The starting design is a 125-residue nanobody that sits against a thioredoxin domain-containing protein from Taeniidae, touching mostly loops on the target's surface.

Target sequence: MSKYEGSVQELDPHRLGQIEKQSRYSKTTHVILFYAAWCGHCEDLMSTFNEAAKVLSAKYSDIAFGKIDASKYKQELVHHDIKGYPTLMTLVDGNYKKFSGKRTLENISDFVGNSMSK

Starting nanobody: QVQLVESGGGVVQPGRSLRLSCAASGSISNIKVMGWYRQAPGKQRELVASIFIADGSTNYADSVKGRFTISRDNSKNTMYLQMNSLKPEDTAVYYCYAEAAISVDPDYVTAKYYWGQGTQVTVSS

In silico complex, binder last:
């Protein structure tokens, strides 16, 4: 994938921790998908999430997209309180917000845009 | 409600083998993943191996690849960890783990997690 297309980065707990520590000192909004490899709903969302990464990275310069298998890293992510899949969040200035609603490109884009403007 | 009972831990010399067992009982039909974590003194609990129930695919920590094998006996609802070529650094409490899916929403699944009590594995000369 080209750099312009806003590649979604596969994260591990170490990299997620770095992102979280840096979030209070960075203008970058992180959009993070917590998924499970066995979850069909996560597969359904993945194409829309990848498209959102492309569209929003073209629109905004201070945005990064990542995903992490929270089933695989369950113990490492116990404090994130992931109760189900998929869980989509933004991380802005050290604060997580959770997406809710119908998982369309429009709704995800609005959610991310609203997270960034505050 | 899922109960997990481990067995097979012990004290062995380096280079030897052990086989851990984890018997699952209760409401086991929704289990999607089973596996093993371990925790050595002063360290964080780490994934050792896991197996996806639907297709039998496996995941292993790099430190155990080629030495440990996770498997499952569907007829007994029992998962196994065959630990070959054991090293002192494998010394830990080993925990059986299961993740069950509970779906009450058409586009979201809730996960519930179950842990065994742990079994001690000590590898020393």
């Amino acid at each position: 994938m080209s750099k312009y297309e806003g590649s979604v980065q596969e994260l591990d707990p170490h990299r997620l921790g770095q992102i979280e520590k840096q979030s209070r000192y960075s203008k970058t909004t992180h959009v993070i998908l917590f998924y499970a490899a066995w979850c069909g709903h996560c597969e359904d969302l993945m194409s829309t999430f990848n498209e959102a990464a492309k569209v929003l990275s073209a629109k905004y310069s201070d945005i990064a997209f990542g995903k992490i298998d929270a089933s695989k890293y369950k113990q490492e992510l116990v404090h994130h309180d992931i109760k189900g899949y998929p869980t989509l969040m933004t991380l802005v200035d050290g604060n997580y917000k959770k997406f809710s609603g119908k998982r369309t490109l429009e709704n995800i884009s609005d959610f991310v845009g609203n997270s960034m403007s505050k | 409600q899922v109960q997990l009972v481990e067995s097979g831990g012990g004290v062995v010399q380096p280079g030897r083998s052990l086989r851990l067992s984890c018997a699952a009982s209760g409401s086991i039909s929704n289990i999607k993943v089973m596996g093993w974590y371990r925790q050595a003194p002063g360290k964080q609990r780490e994934l050792v191996a896991s197996i996806f129930i639907a297709d039998g695919s496996t995941n292993y920590a790099d430190s155990v690849k080629g030495r440990f094998t996770i498997s499952r006996d569907n007829s007994k609802n029992t998962m196994y960890l065959q630990m070959n070529s054991l090293k002192p650094e494998d010394t830990a409490v080993y925990y059986c783990y299961a993740e069950a899916a509970i779906s009450v929403d058409p586009d979201y699944v809730t996960a519930k997690y179950y842990w065994g009590q742990g079994t001690q594995v000590t590898v020393s000369s």

The structures are models, and every verdict on binding is a prediction drawn from them, not a measurement. Residues are numbered sequentially along each chain, not by an antibody scheme.

The binder's CDR3 runs along target K83 to P86, with binder V109 and A111 forming backbone-to-backbone hydrogen bonds to target Y85 and K83, respectively. Binder E99 hydrogen-bonds to target W38, S71 and Y85. CDR1 rests against target W38, CDR2 meets target A37 and K72, and the framework reaches target K72 and Q75.

The first round makes the replacements Y97S/D107Y in CDR3. Binder Y97 lies against target K74, while D107 holds target R103 through a salt bridge and a backbone hydrogen bond. The variant's predicted grip on the target is tighter than before, and both replacements are carried forward. S97 has no steady contact, and Y107 keeps only the backbone bond, but binder V104 and D105 now reach target H41. The loop may settle in a way that outweighs the lost salt bridge, though neither replacement can be credited alone.

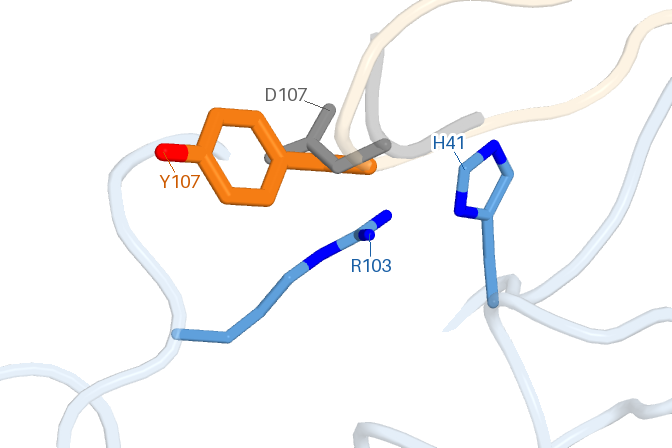
D107Y near target H41 and R103, with the old side chain in gray, the new one in orange and target residues in blue. In every panel, a dashed line is a polar contact in that particular model; the description keeps to bonds found in a majority of the models.

Round two tries Y107L/Y108E. Binder Y107 bonds through its backbone to target R103, and Y108 lies across target G84, Y85 and P86 while hydrogen-bonding to the G84 backbone. The calculations indicate that the pair strongly disfavors complex formation, and it is dropped. No reliable pose emerges, so the new contacts are unknown. One plausible cause is that glutamate puts a charge where a broad ring covered the target's loop.

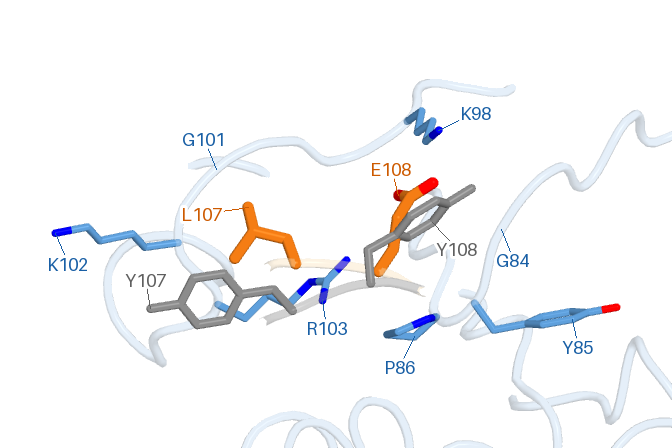
Y107L/Y108E, with target residues including G84, Y85, P86 and R103.

Round three tests D105N/Y113E. The backbone of binder D105 bonds to target H41, and Y113 leans on target K74. The binder is predicted to end up binding worse, so neither replacement stays. N105 keeps the backbone bond and E113 forms a salt bridge with target K74, but binder E99 loses its packing against target Y85. A new charge pair evidently does not guarantee a gain, although the cost could lie with either replacement.

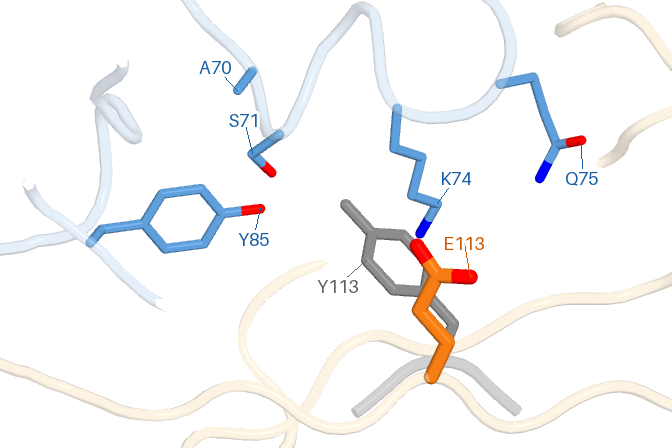
Y113E beside target S71, K74, Q75 and Y85.

Round four introduces S103D/Y113D. Binder S103 has no lasting contact with the target, and Y113 still leans on target K74. Grafting the pair onto the best design so far improves its modeled grip, and both are kept. D103 shows no steady contact in this model, while D113 and binder E99 both form salt bridges with target K74. Aspartate, being shorter than glutamate, may place the lysine where both acids can reach it. The two rounds have different accompanying replacements, however, so the comparison is imperfect.

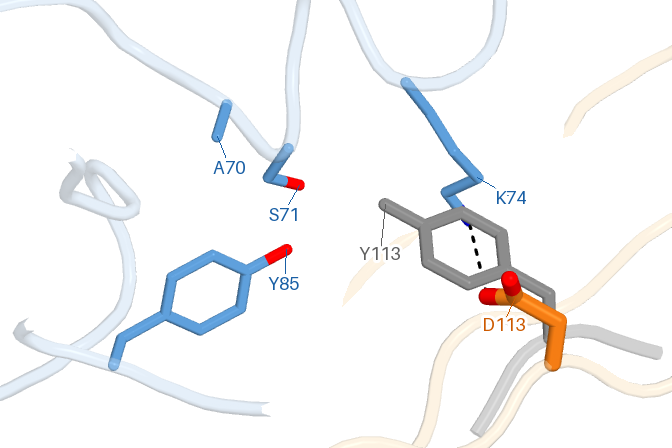
Y113D beside target A70, S71, K74 and Y85.

Round five makes the single replacement A111I. Binder A111 touches target W38 and Y85 and pairs its backbone with that of target K83. Predicted affinity improves over the best design so far, and I111 is adopted. It preserves those contacts and also packs against target K83. The larger, branched side chain probably fills space beside the two aromatic rings that alanine leaves empty.

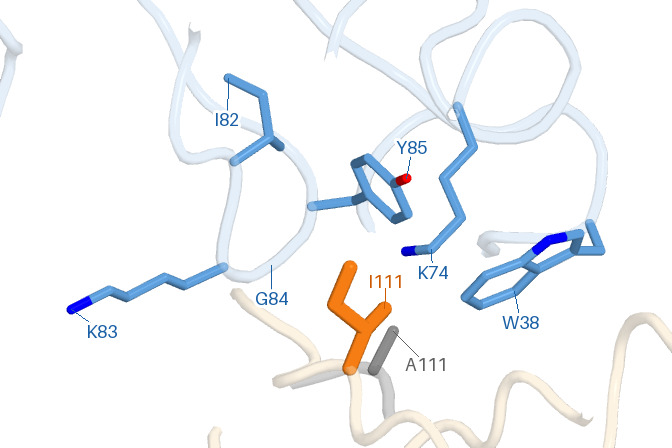
A111I among target W38, K83, G84 and Y85.

Round six moves next door with T110K. Binder T110 only grazes target K83 and G84. The variant's computed grip is looser than before, so threonine stays. K110 grazes the same residues, while elsewhere binder L47 and F52 lose some packing and D113 gains some. Repulsion from target K83 is conceivable, but the local contacts do not explain the result.

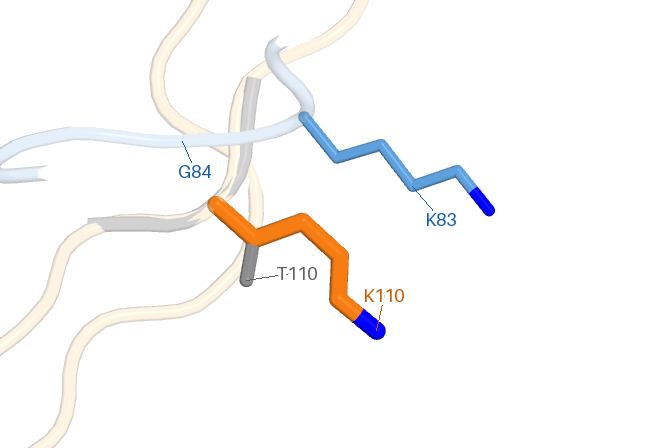
T110K next to target K83 and G84.

Round seven turns to CDR2 with F52I/N59D. Binder F52 rests against target W38, S71 and K72, and N59 just brushes that lysine. The calculations indicate that the pair is roughly neutral toward complex formation, and it is not taken up. D59 gains a salt bridge with target K72, whereas I52 hardly reaches target A37 and W38. The added attraction and the lost packing may cancel.

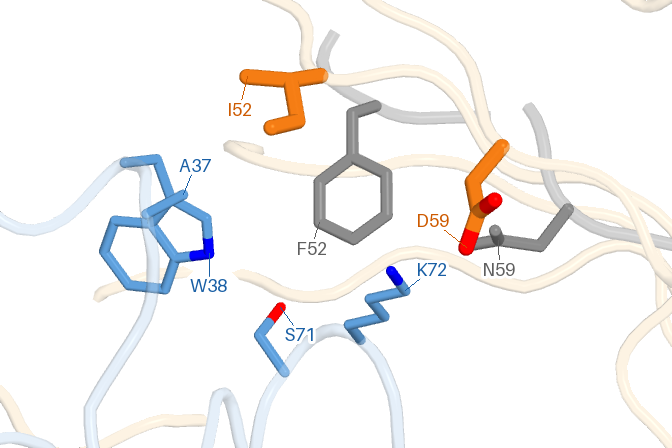
F52I/N59D with target A37, W38, S71 and K72.

Round eight tries V109Y. Binder V109 nestles against target W38, H41 and Y85 and shares a backbone hydrogen bond with the last. With tyrosine, the binder is expected to bind worse, and valine remains. Y109 keeps the backbone bond and touches target W38, C39 and H41, but no longer packs against target Y85. The ring is probably too large to sit as valine does.

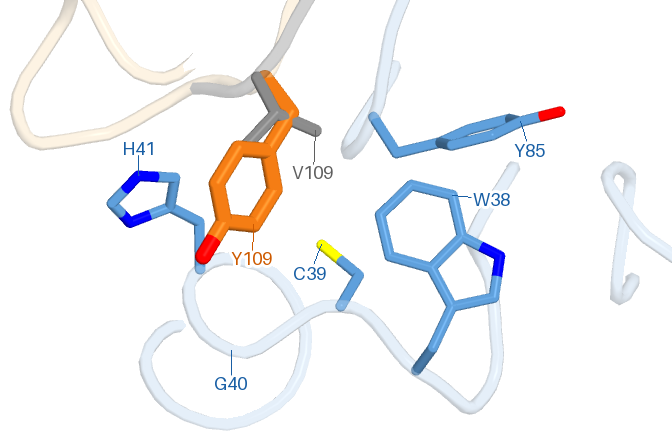
V109Y among target W38, C39, H41 and Y85.

Round nine combines D105N/Y108M. Binder D105 has its backbone bond to target H41, and Y108 covers target G84 to P86. Adding the pair to the best design so far loosens its predicted grip, and it is set aside. N105 scarcely meets target H41, and M108 touches only target G84, without the hydrogen bond. Methionine lacks both the flat ring and the hydroxyl of tyrosine, a likely cost, though D105N may contribute.

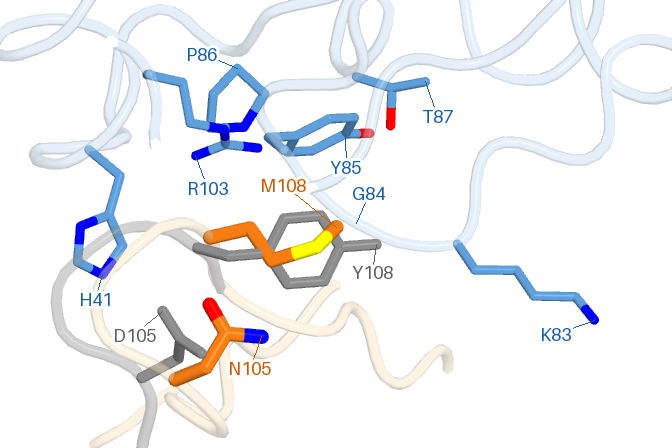
D105N/Y108M with target H41, G84, Y85 and P86.

Round ten tests I111F/D113L. Binder I111 contacts target W38, K83 and Y85, and D113 pairs its charge with target K74. Computed affinity falls far below that of the best design so far, and the pair is discarded. F111 spreads over target K74 and I82 to Y85 but leaves W38, while L113 touches the lysine without a salt bridge. The wider contact apparently cannot make up for the lost charge pair, the lost tryptophan contact, or both.

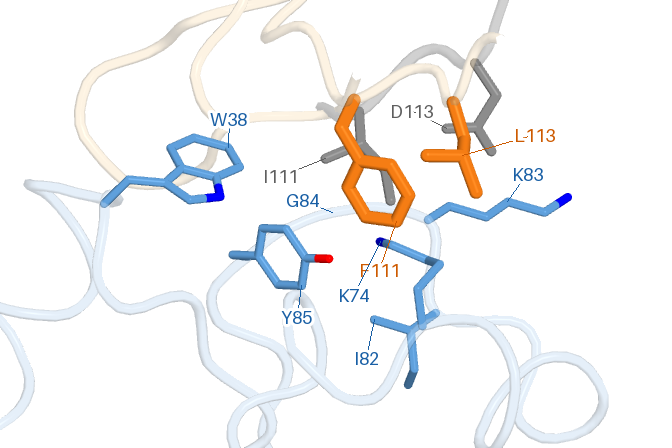
I111F/D113L with target W38, K74, I82, K83 and Y85.

Round eleven makes F52Q/A101W. Both binder residues touch target W38, and F52 also meets target S71 and K72. The binder ends up, by prediction, binding about as well as before, and the design is left unchanged. W101 reaches target A36, W38, C39 and Y85, while Q52 makes only glancing contact. Binder A54 and D55 gain contact with target W38 as binder K32 and V109 lose it, which suggests that packing is redistributed with little net gain.

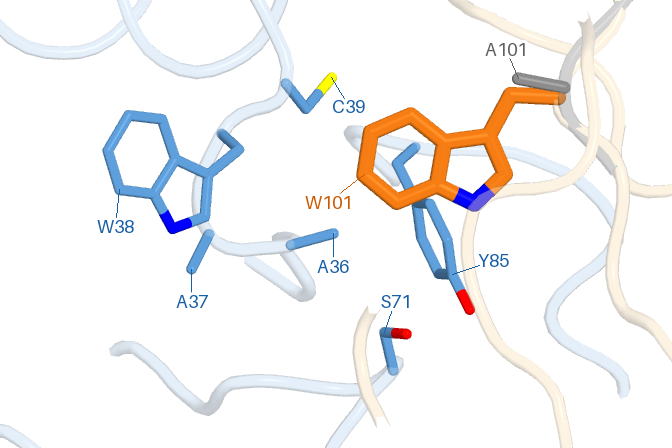
A101W among target A36, W38, C39 and Y85.

Round twelve alters CDR1 with V33T. Binder V33 lightly touches target W38 and S71. The variant's modeled grip is far looser than before, and valine is retained. T33 gains a hydrogen bond to target W38, while binder F52 shifts away from target S71 and K72 and binder L47 leaves target Q75. Burying a hydroxyl may cost more than the new bond repays, but the contacts do not account for so large a loss.

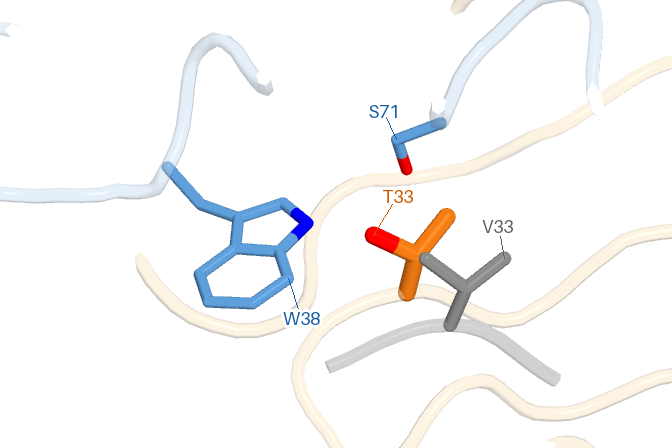
V33T beside target W38 and S71.

Round thirteen tries S57Y in CDR2, where the serine makes no consistent contact with the target. The calculations indicate little effect on complex formation, so serine stays. Y57 lies against target K72. Contact with a flexible lysine at the edge of the interface may simply be worth little.

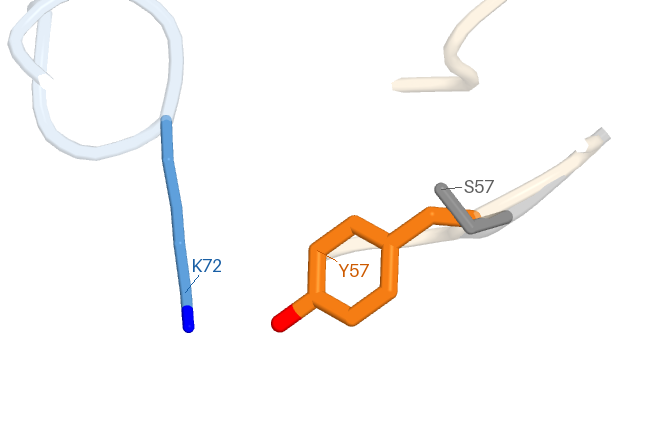
S57Y next to target K72.

Round fourteen introduces D105P/Y108L, replacing the binder aspartate whose backbone bonds to target H41 and the tyrosine spanning target G84 to P86. Placed on the best design so far, the pair greatly loosens its predicted grip and is rejected. P105 preserves the backbone bond, although binder D103 loses a hydrogen bond to target H41 that it has by now acquired. L108 touches target G84 and Y85 but gives up P86 and the bond to G84. Losing the tyrosine again seems costly, and proline may also constrain the loop.

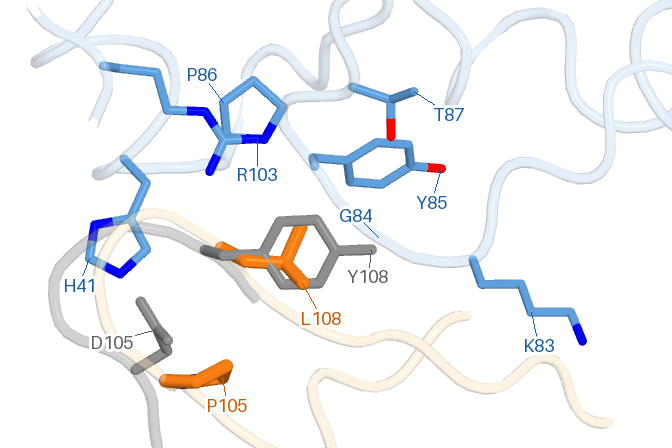
D105P/Y108L with target H41, G84, Y85 and P86.

Round fifteen combines F52Y/V104I/T110K. Binder F52 rests against target W38, S71 and K72, V104 now has no steady contact, and T110 grazes target K83 and G84. Predicted affinity improves over the best design so far, and all three are kept. Y52 settles against target A37, I104 brushes target H41, and K110 remains marginal, while binder V33 and E99 gain contact with target W38. Because T110K alone is predicted to weaken binding, the gain probably comes from one or both of the other replacements, or from the combination.

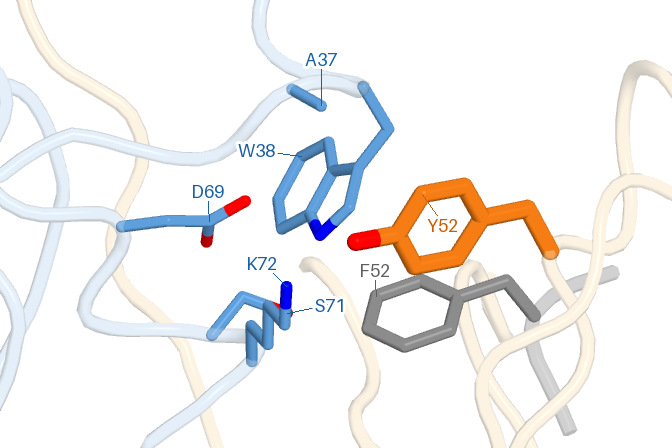
F52Y near target A37, W38, D69, S71 and K72.

This last variant is the best overall. It carries F52Y/Y97S/S103D/V104I/D107Y/T110K/A111I/Y113D, has a confidently modeled interface, and is predicted to bind far better than the starting design.

Final nanobody: QVQLVESGGGVVQPGRSLRLSCAASGSISNIKVMGWYRQAPGKQRELVASIYIADGSTNYADSVKGRFTISRDNSKNTMYLQMNSLKPEDTAVYYCSAEAAIDIDPYYVKIKDYWGQGTQVTVSS

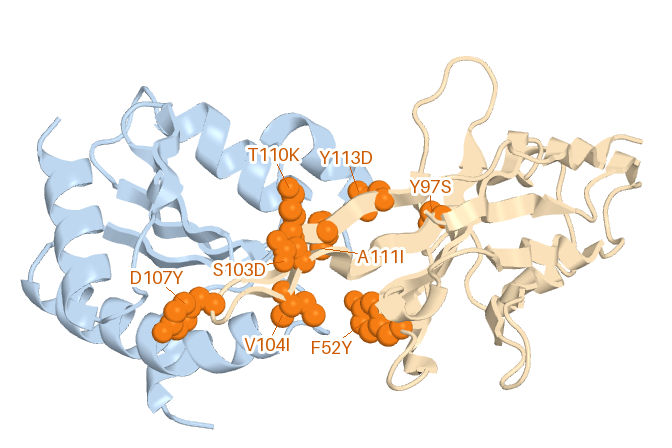
The whole final complex, with the target in pale blue, the binder in pale orange and side chains that differ from the start as orange spheres.

For this target, the predictions favor a CDR3 that pairs its backbone with target K83 and Y85 and fits side chains closely around target W38 and Y85. They favor tyrosine at binder position 108 for its ring and hydroxyl, although it is only ever replaced alongside another residue. They also favor compact valine at 109, isoleucine at 111 and nonpolar valine at 33 in CDR1. Target K74 appears best met by aspartate at binder position 113 together with E99, which also hydrogen-bonds to target W38, S71 and Y85. Binder positions 105 to 107 hold target H41 and R103 mainly through the backbone, and the CDR2 positions tested appear more tolerant of change.

The predictions disfavor a bulky ring at binder position 109, threonine at 33, combinations that remove Y108, and phenylalanine at 111 paired with leucine at 113. They give little reason to add a salt bridge, hydrogen bond or aromatic contact for its own sake, since each appears in variants with no computed gain.